Side-chain replacements in an antibody Fv modelled against a RelE/ParE family toxin

The target is a type II toxin-antitoxin system RelE/ParE family toxin from Comamonadaceae.

Target sequence (residues cited without a prefix): MRSYCVSVSPEAQDDLERLFEFALHASDEAFARRAIDTIETAFQLLQTLPHSCRKAAGGALGSALRELVIPLGGTGYVALFRILPPDQVQVLAVRHQRESDYH

Starting Fv (heavy chain H: and light chain L:, each numbered sequentially): VH: QVQLQESGPGLVKPSETLSVTCTVSGGSLFFKTRVWGWIRQPPGKGLEWIGSIQHNGPTNYNPSLKSRVTISVDTSKNQFSLKLSSVTAADTAVYYCARLHNDYIVGGPVIPGAYVGHWGQGTLVTVSS VL: DIQMTQSPSTLSASVGDSVTITCRASQSISDYLAWYQQKPGKAPKLLIYKASNLQSGVPSRFSGSGSGTEFTLTISSLQPDDFATYYCQQYYSSPLTFGQGTKLEIK

The two are predicted to dock like this:
Amino acid sequence: MRSYCVSVSPEAQDDLERLFEFALHASDEAFARRAIDTIETAFQLLQTLPHSCRKAAGGALGSALRELVIPLGGTGYVALFRILPPDQVQVLAVRHQRESDYH
Amino acid sequence: QVQLQESGPGLVKPSETLSVTCTVSGGSLFFKTRVWGWIRQPPGKGLEWIGSIQHNGPTNYNPSLKSRVTISVDTSKNQFSLKLSSVTAADTAVYYCARLHNDYIVGGPVIPGAYVGHWGQGTLVTVSS
Amino acid sequence: DIQMTQSPSTLSASVGDSVTITCRASQSISDYLAWYQQKPGKAPKLLIYKASNLQSGVPSRFSGSGSGTEFTLTISSLQPDDFATYYCQQYYSSPLTFGQGTKLEIK
Repeated sequence: MRSYCVSVSPEAQDDLERLFEFALHASDEAFARRAIDTIETAFQLLQTLPHSCRKAAGGALGSALRELVIPLGGTGYVALFRILPPDQVQVLAVRHQRESDYH
Repeated sequence: QVQLQESGPGLVKPSETLSVTCTVSGGSLFFKTRVWGWIRQPPGKGLEWIGSIQHNGPTNYNPSLKSRVTISVDTSKNQFSLKLSSVTAADTAVYYCARLHNDYIVGGPVIPGAYVGHWGQGTLVTVSS
Repeated sequence: DIQMTQSPSTLSASVGDSVTITCRASQSISDYLAWYQQKPGKAPKLLIYKASNLQSGVPSRFSGSGSGTEFTLTISSLQPDDFATYYCQQYYSSPLTFGQGTKLEIK
């Protein structure tokens, strides 16, 4: 079984901070912490099963990109990532499911 | 976008305490993976790391300055501050506040150092009698 | 403390040239190295983290390499906007330390 080294780009880390701020404003600190914990726990799937995630839409660069769907309650988050041979995964962006685009 | 803005007196007398505050907007000091720091640059010279602080209080100071440095957070105002005591002319510099980033590897070890992902615009503090 | 030594201190080049700046650590820092660009009167700007990873929004003519004690920043096909001072910084251990800087000037 192949294990992948999963890194979270600086841009994706900024997205996590933005999503934390949104959750804090919309509810409270406990909810915001649970949201981030849920996202980070979901990243663990990418250590073993990154190819099980849906392909992202797009052209030539889109064929290299995949999305991790992260449910939380009645909504959730989506993480954009790419698989870099031989055994690396890079999380590039994270958005709320209701956002129309990343960032 | 996160924005960092330094504020404080531009002139400090020798032997007194230099104080600079950084106001953070577009980001949160609550966010656990961020480390907040101070770097200075004497006019025409290189960069020196002063120290850093996490949202919940732990600090990490440059040993060369540790006896004179205090960094603190005020999460209610989304601010963090630098105090440098017993200043001399050698402490004249542009003071930058910073958001420090760590490499983030899922399931990886906590990395003790950090690089600067975002810089404030800097504020000159002159130490003059 | 880990000392960071840059070479050269000053580098003269023309638009269109390719240049290389070297940063040497006094002990191994693995690949925990960042590069910054600073223009006069401005704050530094992150170019590269983890020795070779290009920060978003930085032109692809910038590249970094190295591990252990020897690191390089390469700027291919220099543009007028690239004439600035460049700093390396290690983040392997506290205290965080910077190189002394390399000033890239128009020949």

All structures and effects described here are model predictions, and none has been checked by experiment.

1. The starting Fv, as the first working design, receives H:R99N + H:G107L + L:S56Y. H:R99 forms salt bridges with D14 and E17, H:G107 grazes Q47, and L:S56 rests against E11. The variant comes out far behind in the prediction and is dropped. The model cannot place it reliably, so no new contacts can be described. Losing a positive charge beside two carboxylates is a plausible cause, though the replacements are not separated.

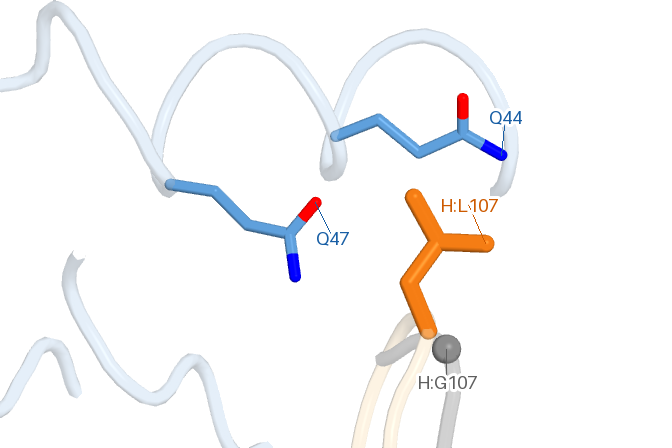
H:G107L near Q44 and Q47, with the old side chain in gray, the new one in orange and target residues in blue. The close-ups each come from a single predicted structure, whose polar contacts are dashed; the text counts only contacts that most of the models share.

2. H:F30L + H:F31L + L:S56A alters two CDR-H1 aromatics that contact F20, with H:F31 also reaching L16, E17 and I36, and the serine beside E11. The combination is predicted to be tolerated, but is not adopted. Both leucines still meet F20 and H:L31 retains I36, suggesting that aliphatic side chains can also cover this hydrophobic patch. L:A56 stays against E11.

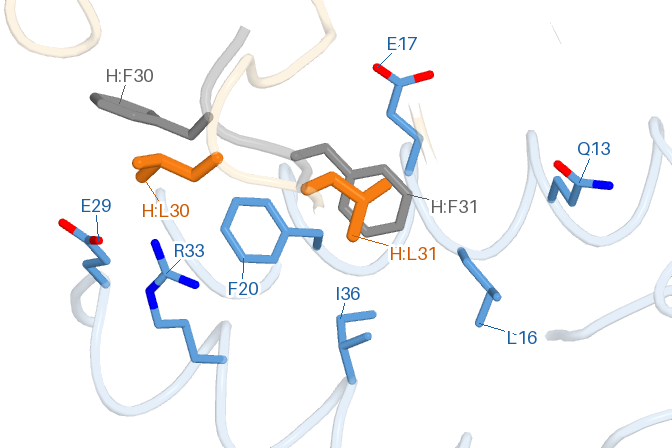
H:F31L and H:F30L with target residues including L16, E17, F20 and I36.

3. H:G107Y puts a large ring where the CDR-H3 glycine skims Q47. It is predicted to destabilize the complex and is discarded. The tyrosine contacts Q47 and hydrogen-bonds to Q44, but the binder shifts and H:Y104 loses Q13 and its hydrogen bond to E40. The local gain seems to cost a better fit elsewhere.

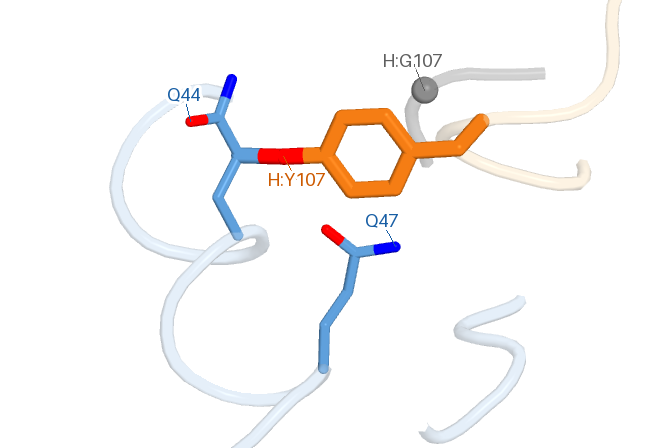
H:G107Y beside Q44 and Q47.

4. H:T33A trims a CDR-H1 residue in marginal contact with E40. The prediction is essentially unchanged, and the working design keeps its threonine. The alanine makes no lasting contact, so the hydroxyl apparently contributes little.

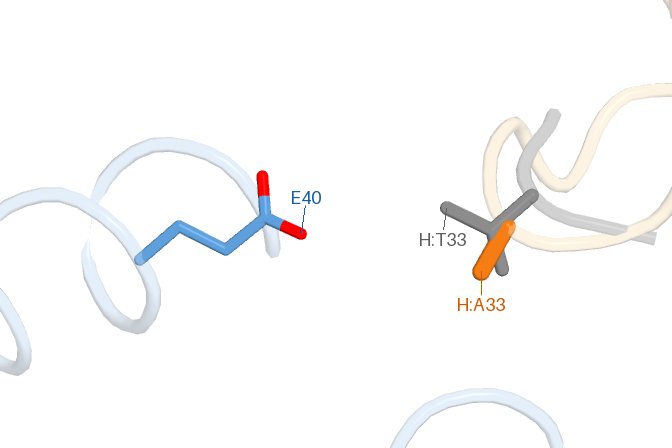
H:T33A near E40.

5. In H:G27N + H:H101R + H:D103E, the glycine only brushes E17 and E21, the histidine brushes P10 and D14, and the aspartate has no stable partner. This variant comes out ahead in the prediction and becomes the working design. H:N27 lies against F20, H:R101 contacts P10 and forms a salt bridge with D14, and H:E103 lightly meets S7 to P10 and Q13. H:K32 loses its salt bridges, while L:Y49 gains a hydrogen bond to E11. A dependable positive charge suits the acidic helix, although the credit cannot be assigned to arginine alone.

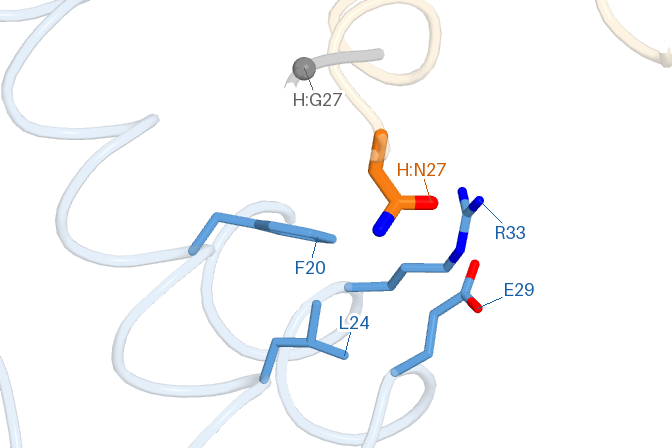
H:G27N with F20, L24, E29 and R33, the old binder superposed on the new pose.

6. H:F31H + H:R99I + H:N102Y + H:I105T changes the ring on the F20 patch, the arginine paired with E17, an asparagine whose backbone bonds to Q13, and the isoleucine over C5 and S7. By the model, the result is much less likely to bind, and it is rejected. H:H31 loses L16 and I36, H:I99 has no partner, and H:T105 makes only faint contact, though the backbone bond at H:102 survives. Hydrophobic cover and charge pairing are lost together, and either could matter.

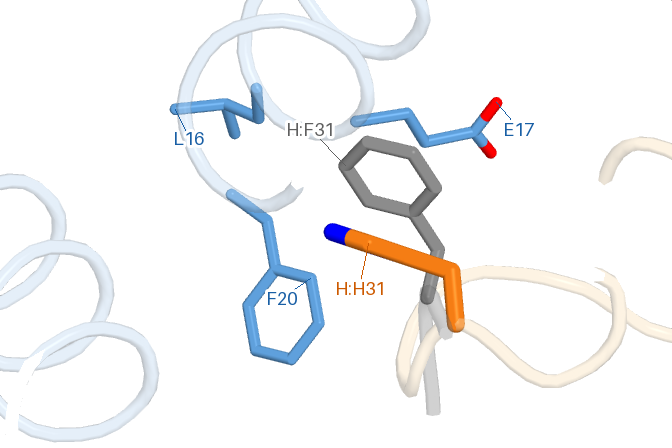
H:F31H with L16, E17 and F20, the old binder superposed on the new pose.

7. L:Y49K replaces a framework tyrosine that leans on E11 and hydrogen-bonds to it. The variant is level with the working design in the prediction and is not retained. Lysine forms a salt bridge with E11, so one polar partner appears to substitute for another.

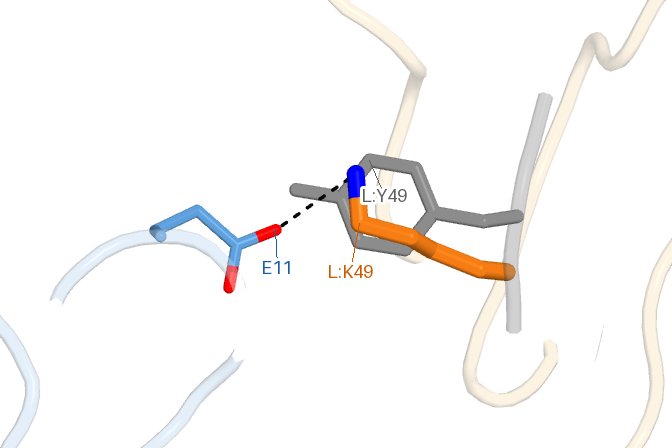
L:Y49K beside E11.

8. H:N27G + H:R34N + H:T59P removes the side chain against F20, an arginine bonded to Q13 and E17, and a CDR-H2 threonine with no steady contact. The set is predicted to be neutral, leaving the working design in place. H:N34 hydrogen-bonds to E17, H:S28 gains bonds to E17 and E21, and H:P59 makes no lasting contact. These neutral hydrogen bonds may offset the lost salt bridge.

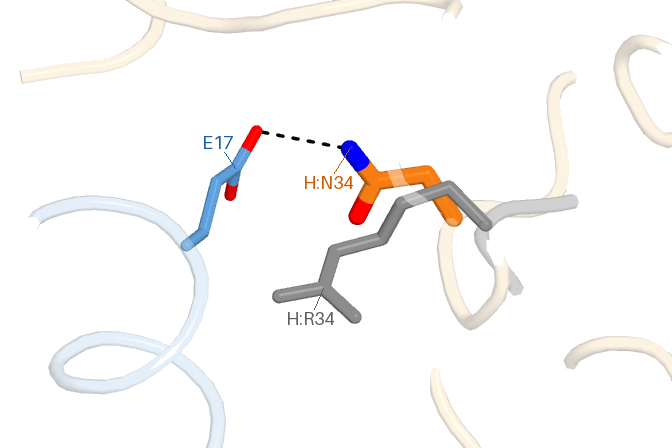
H:R34N beside E17, the old binder superposed on the new pose.

9. H:I105F + H:V106H + H:Y115W enlarges three CDR-H3 residues. H:I105 covers C5 and S7, H:V106 pairs its backbone with V6 and nestles against V6, F43 and Q44, and H:Y115 grazes P10. The change is predicted to be severely damaging and is abandoned. H:W115 contacts P10, but H:F105 and H:H106 both disengage. The rings probably do not fit where the loop must run closely along the target's strand.

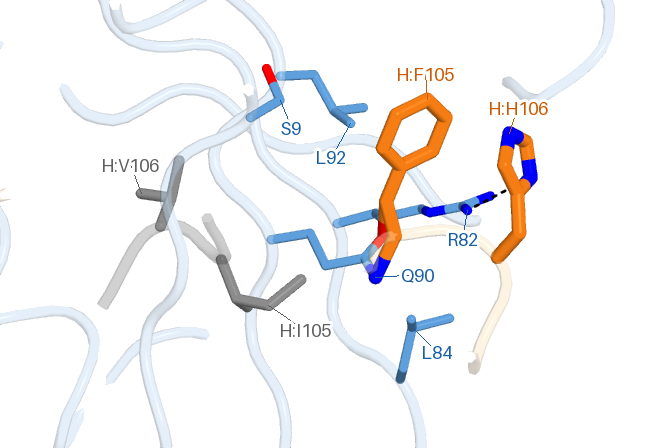
H:V106H and H:I105F with S9, R82, L84, Q90 and L92, the old binder superposed on the new pose.

10. H:N27Q + H:F31Q + H:I105V changes two residues that contact F20 and shortens the one over C5 and S7. The variant falls behind in the prediction and is set aside. The binder shifts, neither glutamine holds a contact, H:F30 leaves the F20 patch, and H:V105 scarcely reaches the strand. A polar amide is probably a poorer substitute for H:F31 than leucine, though it is not tested alone.

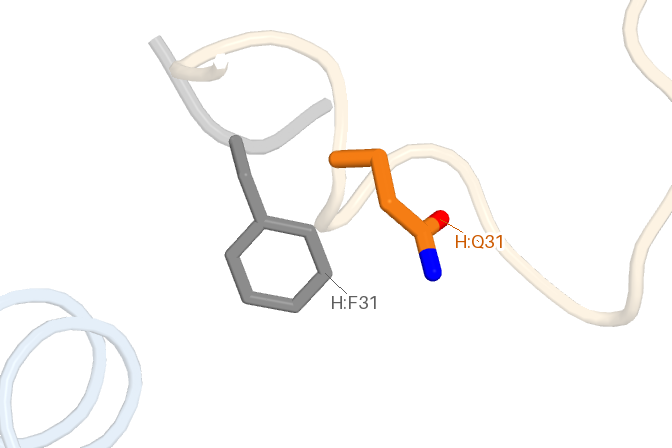
H:F31Q, with the old binder superposed on the new pose and no target residue close enough to draw.

11. H:I105D alone replaces the isoleucine lying on C5 and S7. It is predicted to destabilize the complex strongly, and the isoleucine stays. Aspartate only skims V6 and S7. A short, charged side chain presumably fails to cover this surface and is costly to shield from water.

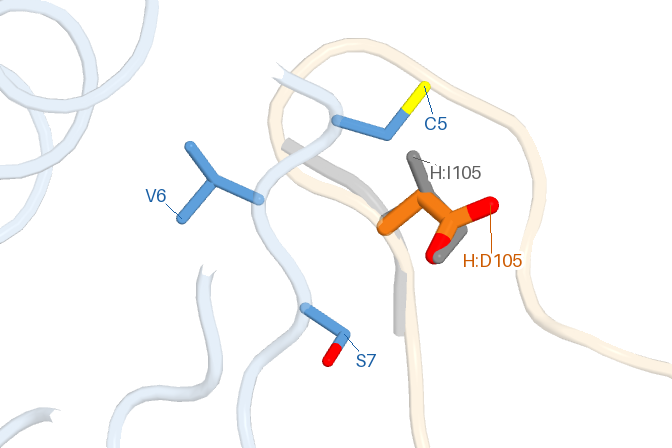
H:I105D with C5, V6 and S7.

12. H:G107N adds a small amide at a position that now has no steady contact. The replacement is predicted to be advantageous and enters the working design. H:N107 only lightly touches Q44 and Q47, while H:E103 gains a hydrogen bond to the backbone of S9. These contacts do not fully explain the gain; asparagine may steady the loop without the bulk of tyrosine.

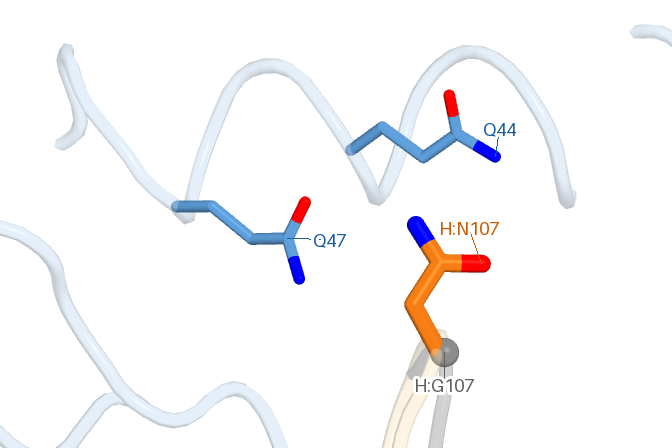
H:G107N beside Q44 and Q47.

13. H:L29Y + H:L100V + H:V106I alters two leucines without stable contacts and the valine paired with V6. By the model this variant is less likely to bind, and it is not kept. H:Y29 reaches F20, R33 and I36 and bonds to D37, H:I106 keeps its backbone bonds, and H:V100 remains uninvolved. H:F31 loses L16 and H:E103 loses its bond to S9, but the contacts give no clear explanation.

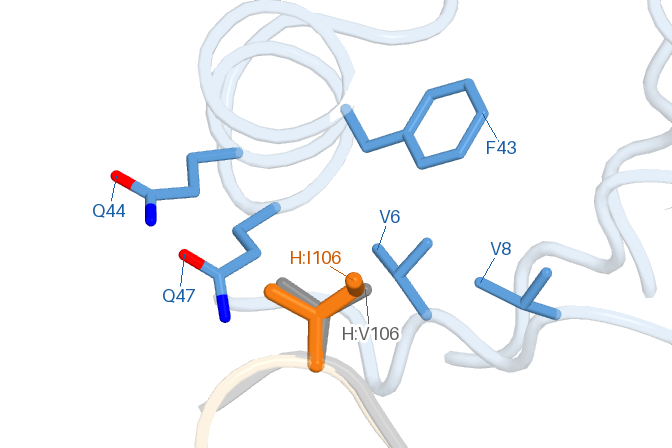
H:V106I with V6, V8, F43, Q44 and Q47.

14. H:N27G + H:R101H + H:N107Y restores two starting residues, in place of those contacting F20 and D14, and enlarges the asparagine near Q44 and Q47. The prediction puts it behind the working design, which stands. H:Y107 contacts Q47 and makes a backbone bond with V6, but H:G27 leaves F20 and H:H101 lacks the D14 salt bridge. The lost charge may contribute, as may the tyrosine, which was unfavorable alone in variant 3.

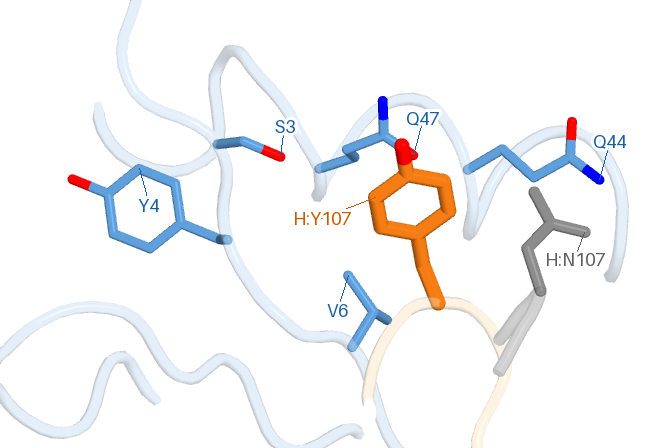
H:N107Y with S3, Y4, V6, Q44 and Q47.

15. H:L29Y + H:F30M + H:K32D + H:R34N remodels CDR-H1. H:L29 has no steady contact, H:F30 meets F20, R33 and I36, H:K32 pairs with E40, and H:R34 engages Q13, D14 and E17. The set is predicted to stabilize the complex and is carried forward. In a shifted pose, H:Y29 covers E17, F20 and I36 as H:F31 withdraws from L16, E17 and F20. H:M30 rests on E17, H:D32 pairs with R33, and H:N34 has no stable partner. H:Y104 also regains Q13 and its bond to E40. Since H:L29Y and H:R34N each appeared earlier without a net gain, the benefit may depend on the combination.

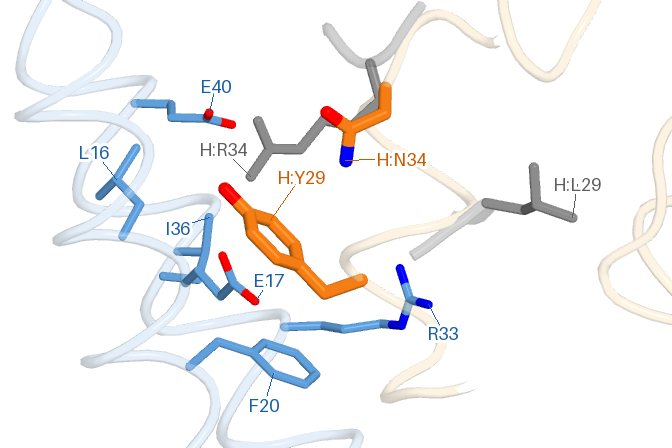
H:L29Y and H:R34N with L16, E17, F20, R33, I36 and E40, the old binder superposed on the new pose.

16. H:D32W replaces the aspartate salt-bridged to R33. It is predicted to be tolerated without benefit, so aspartate remains. The indole lies against R33, and H:N34 and H:R99 gain interactions with E17 and D14, respectively. Together these may compensate for the lost ion pair.

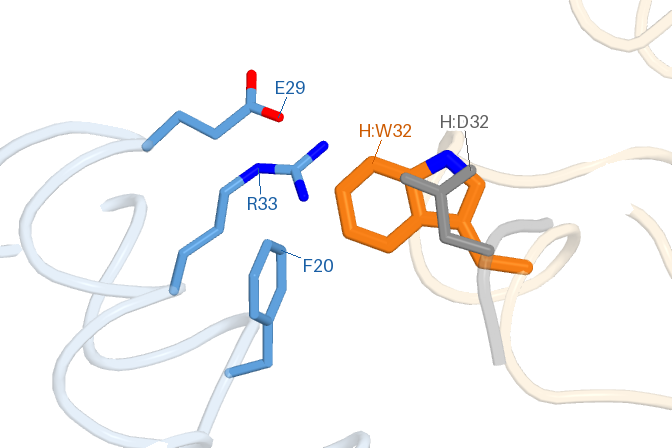
H:D32W with F20, E29 and R33.

17. H:R99I + H:N102D + H:Y104F + H:Y115G changes the partners of E17, Q13, E40 and P10, respectively; H:Y104 also pairs its backbone with V8. The variant trails by a wide margin in the prediction and is discarded. No trustworthy placement emerges. Removing a cation and adding an anion near the acidic helix could be responsible, as could losing the hydroxyl that bonds to E40.

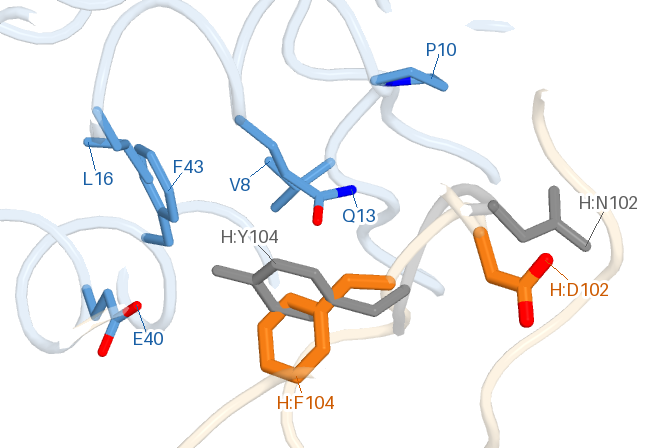
H:Y104F and H:N102D with V8, P10, Q13, L16, E40 and F43.

18. H:D32L + H:R99S + H:N102H + H:Y115L replaces the residues contacting R33, E17, Q13 and P10, respectively. By the model it is far less likely to bind, and the working design is unchanged. H:H102 preserves the backbone bond to Q13, but H:L32 hardly reaches R33, and H:S99 and H:L115 lose their partners. Every variant lacking H:R99 fares very poorly, which implicates its salt bridge, although it is never replaced alone.

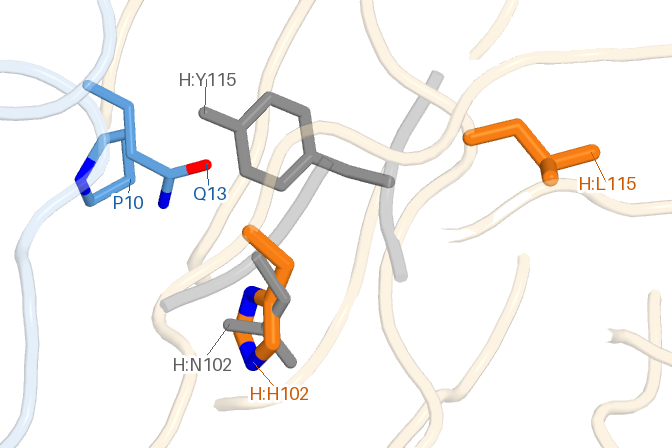
H:N102H and H:Y115L with P10 and Q13.

The best design is variant 15, which accumulates H:G27N + H:L29Y + H:F30M + H:K32D + H:R34N + H:H101R + H:D103E + H:G107N. It comes out far ahead of the starting Fv in the prediction, with a confidently modelled interface.

Final Fv: VH: QVQLQESGPGLVKPSETLSVTCTVSGNSYMFDTNVWGWIRQPPGKGLEWIGSIQHNGPTNYNPSLKSRVTISVDTSKNQFSLKLSSVTAADTAVYYCARLRNEYIVNGPVIPGAYVGHWGQGTLVTVSS VL: DIQMTQSPSTLSASVGDSVTITCRASQSISDYLAWYQQKPGKAPKLLIYKASNLQSGVPSRFSGSGSGTEFTLTISSLQPDDFATYYCQQYYSSPLTFGQGTKLEIK

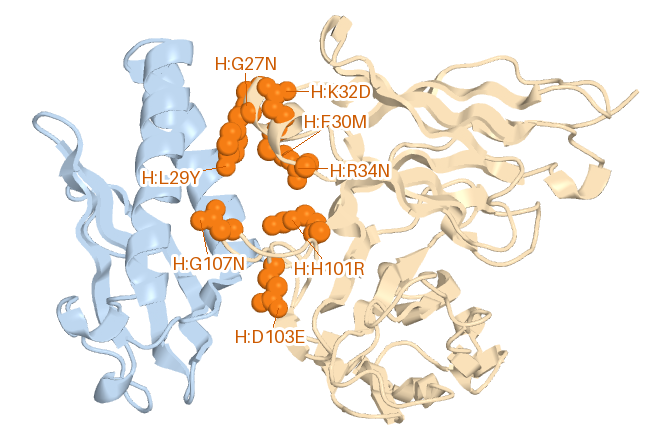
The final complex, with the target in pale blue, the binder in pale orange and side chains that differ from the start as orange spheres.

The predictions favor a CDR-H3 that runs along the target's strand, with H:Y104 and H:V106 pairing their backbones with V8 and V6. The side chains there are a tyrosine reaching E40, an isoleucine over C5 and S7, a compact valine against F43, and asparagine rather than tyrosine at H:107. On the acidic helix, they favor arginines at H:99 and H:101 for E17 and D14, with H:Y115 on the adjoining P10 and either tyrosine or lysine at L:49 for E11. The F20 and I36 patch suits hydrophobic cover from CDR-H1, supplied finally by H:Y29, while aspartate or tryptophan at H:32 can meet R33.

The clearest changes to avoid, by the model, are aspartate at H:105 and tyrosine at H:107, each unfavorable alone. Evidence from combined replacements also argues against removing H:R99, placing rings at H:105 and H:106, or leaving the F20 patch to polar side chains.